Side-chain substitutions in a minibinder against a DOMON domain-containing protein

The target is a DOMON domain-containing protein from Pentapetalae, possibly a single domain of it: MAGNLRLALSVLISLLLKSSAQSQTCLNHTFTDNKVFTSCRDLPQLTSYLHWTYDQNTAKLDMAFRHAGINASDRWVAWAINPNNNLNSAMVGAQALVAISESGGAPRAYTSSIQGYSTQLAEGNISYAISSLRATRQNSEITIYATLTLPNGTTNLVHLWQDGPLSASTPAQHQLATSNLQAKESLDLL

The starting design is a helical minibinder of 65 residues: NEELLKGLTEAQKQAVRAVLEEMKDEKDIDKYAAALQKAIQENGPVTPESKEVLDRLLAAIKAEQ

Here is the predicted structure of the unmutated complex.
Amino acid sequence: MAGNLRLALSVLISLLLKSSAQSQTCLNHTFTDNKVFTSCRDLPQLTSYLHWTYDQNTAKLDMAFRHAGINASDRWVAWAINPNNNLNSAMVGAQALVAISESGGAPRAYTSSIQGYSTQLAEGNISYAISSLRATRQNSEITIYATLTLPNGTTNLVHLWQDGPLSASTPAQHQLATSNLQAKESLDLL
Amino acid sequence: NEELLKGLTEAQKQAVRAVLEEMKDEKDIDKYAAALQKAIQENGPVTPESKEVLDRLLAAIKAEQ
């Protein structure tokens, strides 16, 4: 009786510790229109969150990237995947989704293929098929929604995210501050 | 080494050398790029020549890995 109770308590404590260590504040977020994702992660930089549902059989990634704490009326945010899966060189070759909000208004979203460190996030095609792309601005957050088709067999991503000011209605050339440089990670989609 | 810095001002070269020494064990090219860009921008003009220097340095650093 006492030995079974200690084993059960030890297992419960281990489960609680694992749950607490994996606890994500993004789990408390509710999307409009009853949109639901099966997975989410509090990202380690820039007050940002990723929500996703990944169907490994179709390789379709349904995602929402949230960037919170926006007080300026004019901002851009971006979320990107590096298809080379190189965390040490994630910027060049990244395939980005960009949202631009002006005057605190509803953002517009577009794709950009990042070809260098001096890129201005020019609109252009990316290497993934996209069946939807949109952005919203609510509650001091910009959210990018998309459905991407990834290469078959994908289970991990190197992804990165950034934000910055606008200049002449376009993303301003940003300095890669230390927090922005650490706004990248390997992500397990499963 | 000094040929890779051709096109920078002397102040920019000094700042870039400091970054290269400080980060000699760093493997993250994105971090190198940001530190080098900052060193160039804070110590002189950003020109087409200085952008070419940055590209050359980053290529050399990546090749050493």

The site consists mostly of target loops, one carrying N88 through M91 and another G116 through S118, together with L181 in a helix and K184 in a strand. The binder meets it with helix 2, the loop preceding that helix, and part of helix 3. All structures and outcomes here are computational predictions, and none has been tested by experiment.

1. The first substitution is A34S, in helix 2, where the alanine rests against target L181. The A34S variant is predicted to bind about as well as the starting design, which remains the running best. Serine keeps the contact with L181, suggesting that either small side chain fits and the hydroxyl adds little.

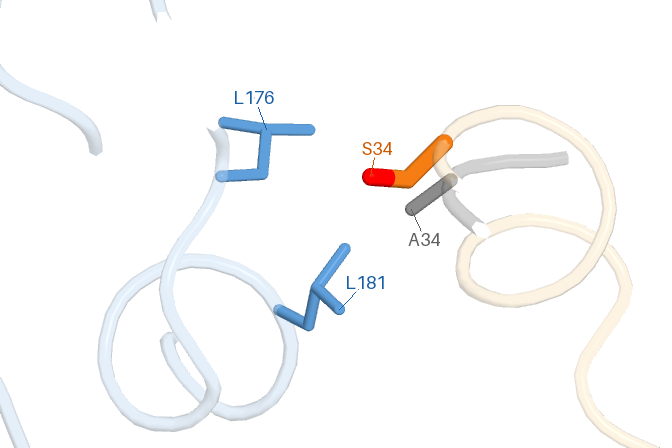
A34S beside target L176 and L181, with the old side chain in gray, the new one in orange and target residues in blue. These views use one predicted model apiece and draw its polar contacts as dashes; the description keeps to bonds found in a majority of the models.

2. Next comes D28T+I29R. In the binder's loop, D28 lies against target N88 and forms a salt bridge with target K184, while I29 touches target S89 and shares a backbone hydrogen bond with N88. With the binder modified in this way, its predicted affinity falls, and the pair is set aside. The variant cannot be placed reliably on the target. Removing a negative charge and adding a positive one near K184 may be responsible, but the two effects are not separated.

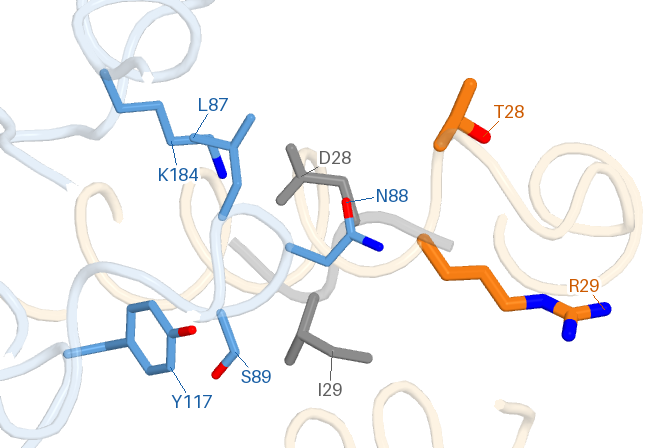
D28T+I29R laid onto the earlier design's pose, near target N88, S89 and K184.

3. K31I replaces a helix 2 lysine that only grazes target L181 and Q182. It would seem that K31I leaves predicted affinity higher, and the variant becomes the running best. The isoleucine makes no lasting target contact, although binder K62 gains a hydrogen bond to target S89. Local contacts do not explain the gain; one possibility is that losing a positive charge eases the approach to target K184.

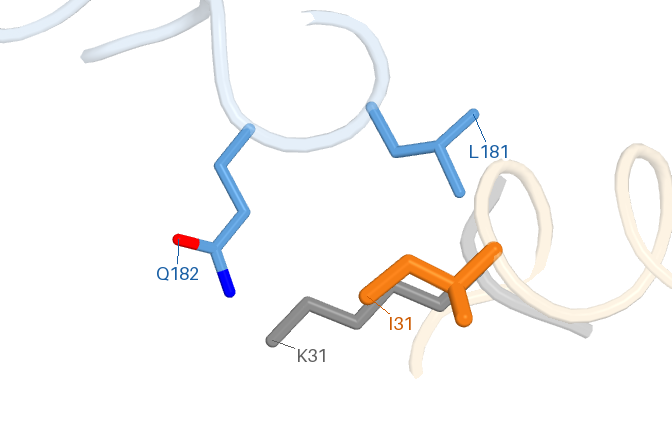
K31I with target L181 and Q182.

4. Q37M, further along helix 2, replaces a glutamine that hydrogen-bonds to the backbone of target Y117. The Q37M variant is expected to bind more tightly than the running best, and it is carried forward. Methionine gives up that bond and only brushes target Y117 and Q173. A nonpolar side chain may be easier to accommodate beside the aromatic ring, but such light contacts leave the reason uncertain.

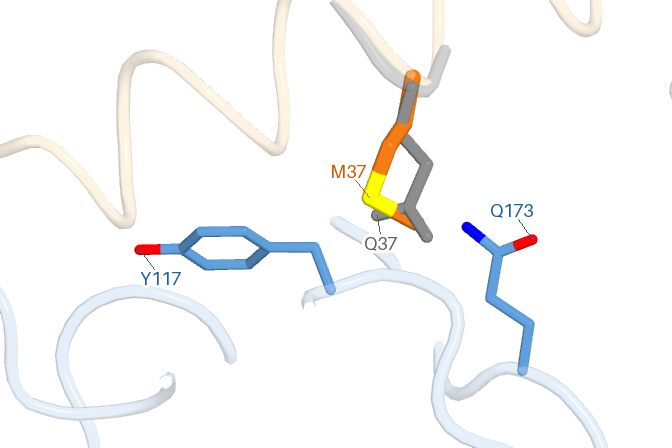
Q37M with target Y117 and Q173.

5. D30F+D55Y exchanges two aspartates for aromatic residues. Binder D30 nestles among target S89, A90, M91 and Y117, hydrogen-bonds to Y117 and the backbone of A90 and M91, and forms a salt bridge with K184. Binder D55, in helix 3, skims target G116 and Y117. Through these substitutions predicted affinity falls sharply, and the running best stands. No dependable pose emerges, plausibly because phenylalanine can reproduce none of the polar bonds of D30, though D55Y may contribute.

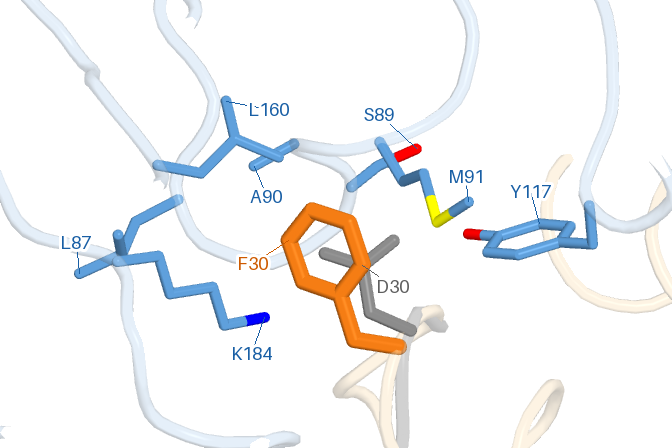
D30F laid onto the earlier design's pose, among target S89, A90, M91, Y117 and K184.

6. K62L removes the helix 3 lysine that hydrogen-bonds to target S89. It appears to leave modelled affinity about where it was, and it is not retained. Leucine has no persistent target contact, so the lysine's bond probably contributes little, as is common where water competes for the same partners.

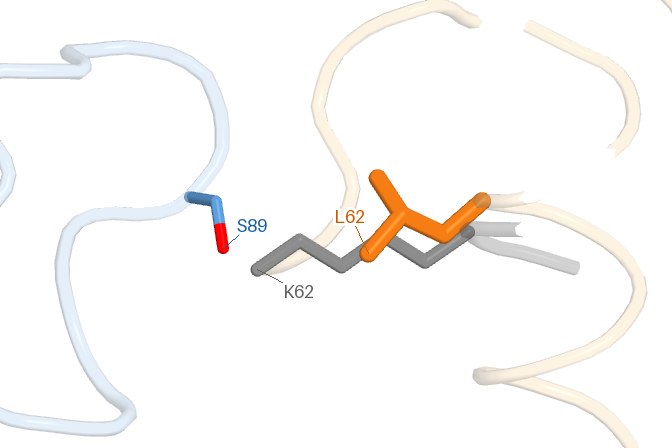
K62L with target S89.

7. D30V+K62N alters both the aspartate that links target A90, M91, Y117 and K184 and the lysine that reaches target S89. The variant is predicted to bind much less tightly than the running best and is dropped. Its position on the target is uncertain. Since trial 6 tolerates the loss of K62, the likelier cause is D30V, whose side chain offers neither charge nor hydrogen bonding.

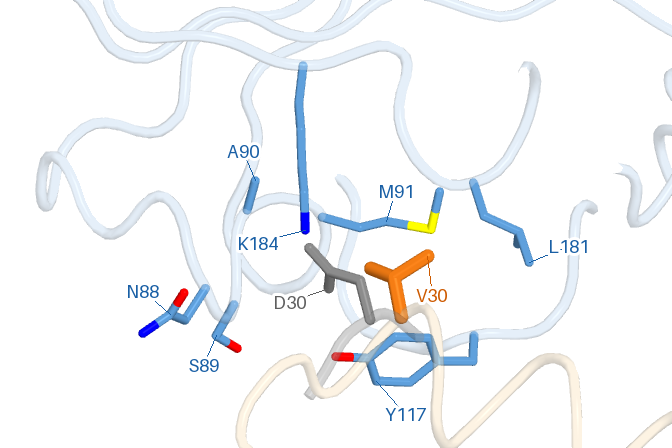
D30V among target S89, A90, M91, Y117 and K184.

8. K62Y again replaces the lysine bonded to target S89, now with an aromatic residue. The binder's computed affinity holds steady, and the running best keeps K62. Tyrosine leans against S89, apparently exchanging a modest polar interaction for packing of similar value.

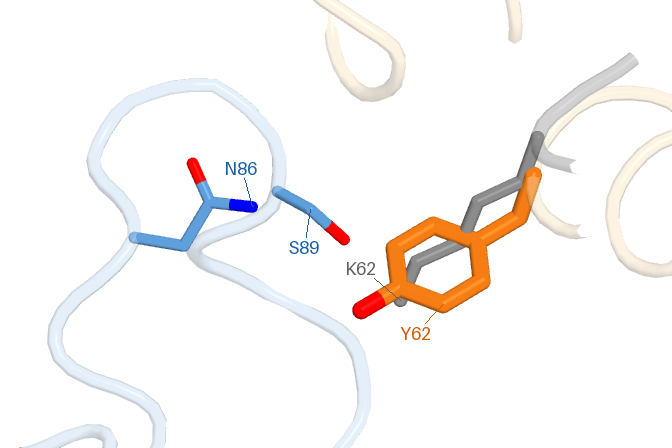
K62Y with target N86 and S89.

9. I29V shortens a residue at the start of helix 2 that now touches target Y117 and shares a backbone hydrogen bond with target N88. It would seem that I29V leaves predicted affinity essentially unchanged, so I29 stays. Valine loses the Y117 contact but keeps the hydrogen bond, suggesting that backbone placement matters more here than one extra carbon.

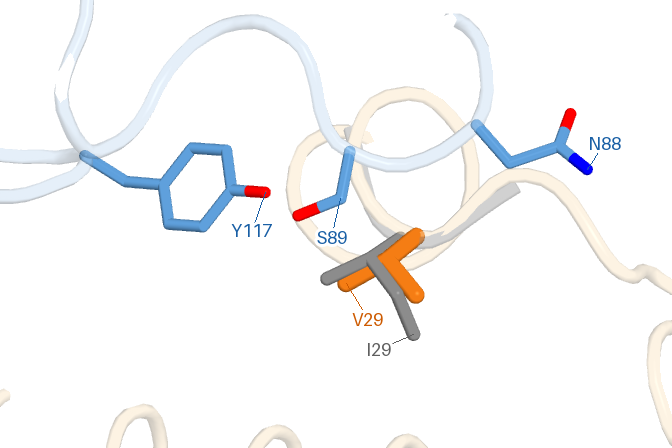
I29V with target N88, S89 and Y117.

10. D28M+M37Q removes the aspartate that meets target N88 and K184, and restores glutamine where methionine lightly touches target Y117 and Q173. The variant is expected to bind far less tightly than the running best and is discarded. It has no reliable pose. Reversing the gain of trial 4 probably accounts for some of the loss, and breaking the salt bridge to K184 may add to it.

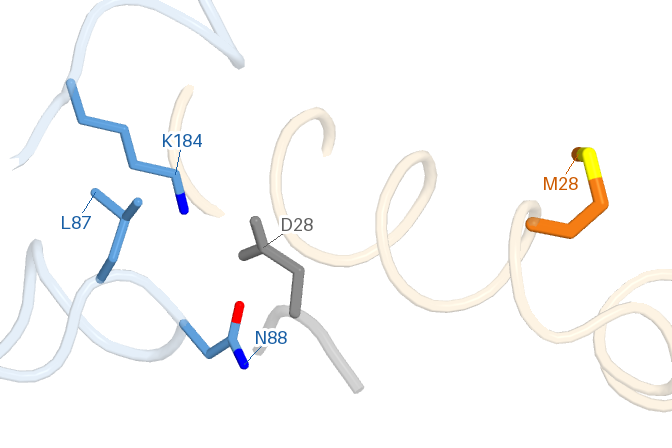
D28M laid onto the earlier design's pose, near target L87, N88 and K184.

11. V53A+K62L changes two helix 3 residues, a valine with no regular target contact and the lysine bonded to target S89. With this modification predicted affinity holds steady, and neither substitution is kept. Neither new side chain engages the target consistently, while binder I29 picks up contact with S89. The result agrees with trial 6 and suggests that position 53 tolerates a smaller residue.

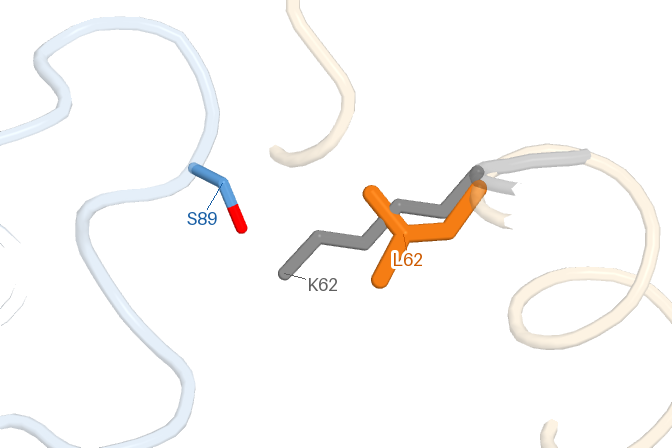
K62L, from the V53A+K62L variant, with target S89.

12. L54F+L58A redistributes bulk across one turn of helix 3, where L54 grazes target Y117 and S118 and L58 rests on Y117. The pair appears to leave predicted affinity higher, and the variant becomes the running best. Both F54 and A58 sit against Y117, and binder M37 now joins them. The binder may fit more closely around the tyrosine, although this trial cannot credit either substitution alone.

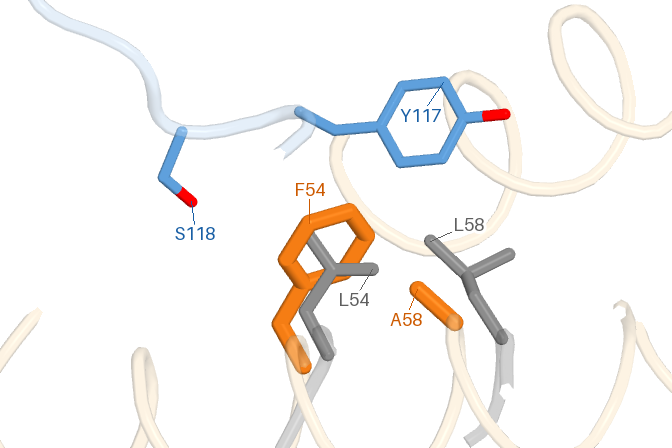
L54F+L58A with target Y117 and S118.

13. D30H+A33K replaces the aspartate bonded to target A90, M91, Y117 and K184, along with a helix 2 alanine lying against Y117. The variant is predicted to bind far less tightly than the running best and is not kept. No convincing complex is obtained. Histidine lacks the negative charge of aspartate, and lysine may crowd Y117, so either could disrupt the fit.

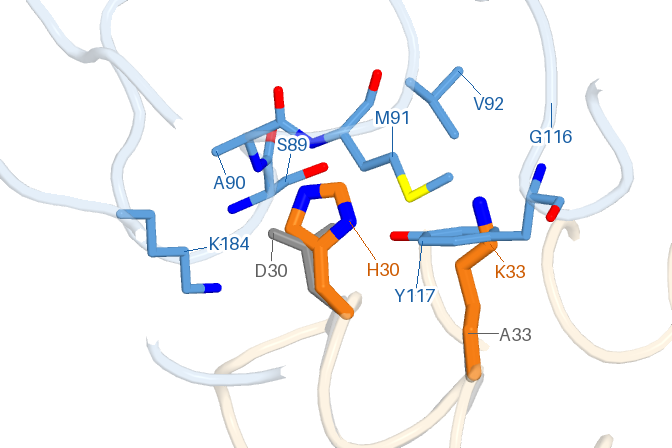
D30H+A33K laid onto the earlier design's pose, near target A90, M91, Y117 and K184.

14. D28F+D30E changes both aspartates that pair with target K184, of which D30 also bonds to target A90, M91 and Y117. Through this pair computed affinity falls steeply, leaving the running best in place. The variant's placement is again unresolved. Glutamate preserves the charge but may be too long for the hydrogen bonds at position 30, while phenylalanine removes a partner of K184.

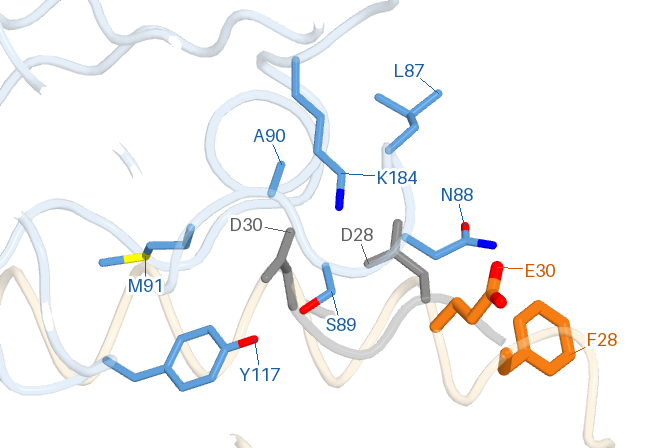
D28F+D30E laid onto the earlier design's pose, near target N88, A90, M91, Y117 and K184.

15. T9S+F54L changes a loop threonine with no sustained target contact and restores leucine where phenylalanine meets target Y117. It would seem that the pair leaves predicted affinity higher, and both are carried forward. S9 likewise makes no sustained contact, while L54 settles against Y117. Binder D30 regains packing with target A90 and M91, and binder K51 meets target S118. Position 54 thus appears not to need a ring. The small A58 may let helix 3 sit closer, though an indirect effect of T9S cannot be excluded.

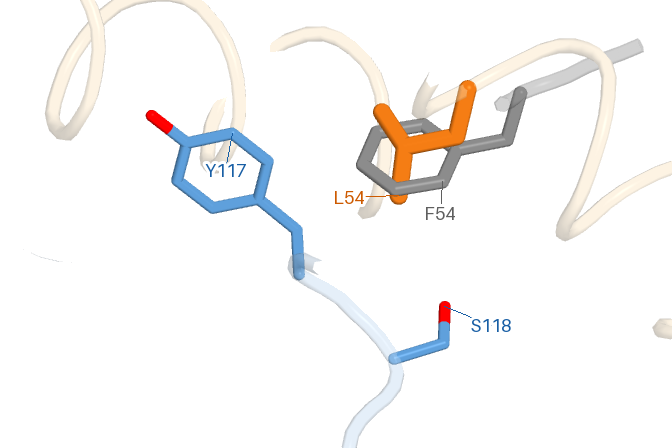
F54L with target Y117 and S118.

The best design overall carries T9S+K31I+Q37M+L58A and is predicted to bind far better than the start, with a confidently modelled interface. Its sequence is: NEELLKGLSEAQKQAVRAVLEEMKDEKDIDIYAAALMKAIQENGPVTPESKEVLDRLAAAIKAEQ

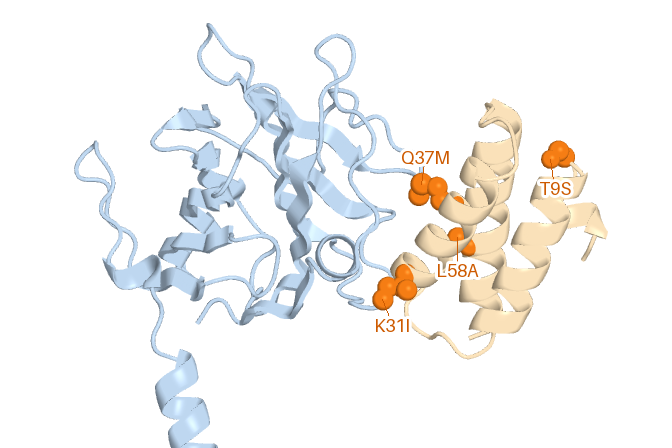
The final complex, with the target in pale blue, the binder in pale orange and side chains that differ from the start as orange spheres.

The predictions favor a binder with an acidic anchor. Aspartate at binder position 30 links the backbone of target A90 and M91 with Y117 and K184, aspartate at 28 gives K184 another partner, and isoleucine or valine at 29 maintains the backbone bond to target N88. Replacing either aspartate is best avoided: every such variant has lower predicted affinity, although each carries a second substitution.

They also favor a close nonpolar fit around target Y117, with alanine at binder positions 33 and 58, leucine at 54 and methionine nearby at 37. A small residue at 34 suits target L181, and isoleucine is preferred to lysine at 31. Binder Q41 and D55 add hydrogen bonds to target Q173 and the Y117 backbone, respectively, though their individual value is untested. Position 62 leaves room for choice, with lysine, leucine and tyrosine all predicted to serve about equally well.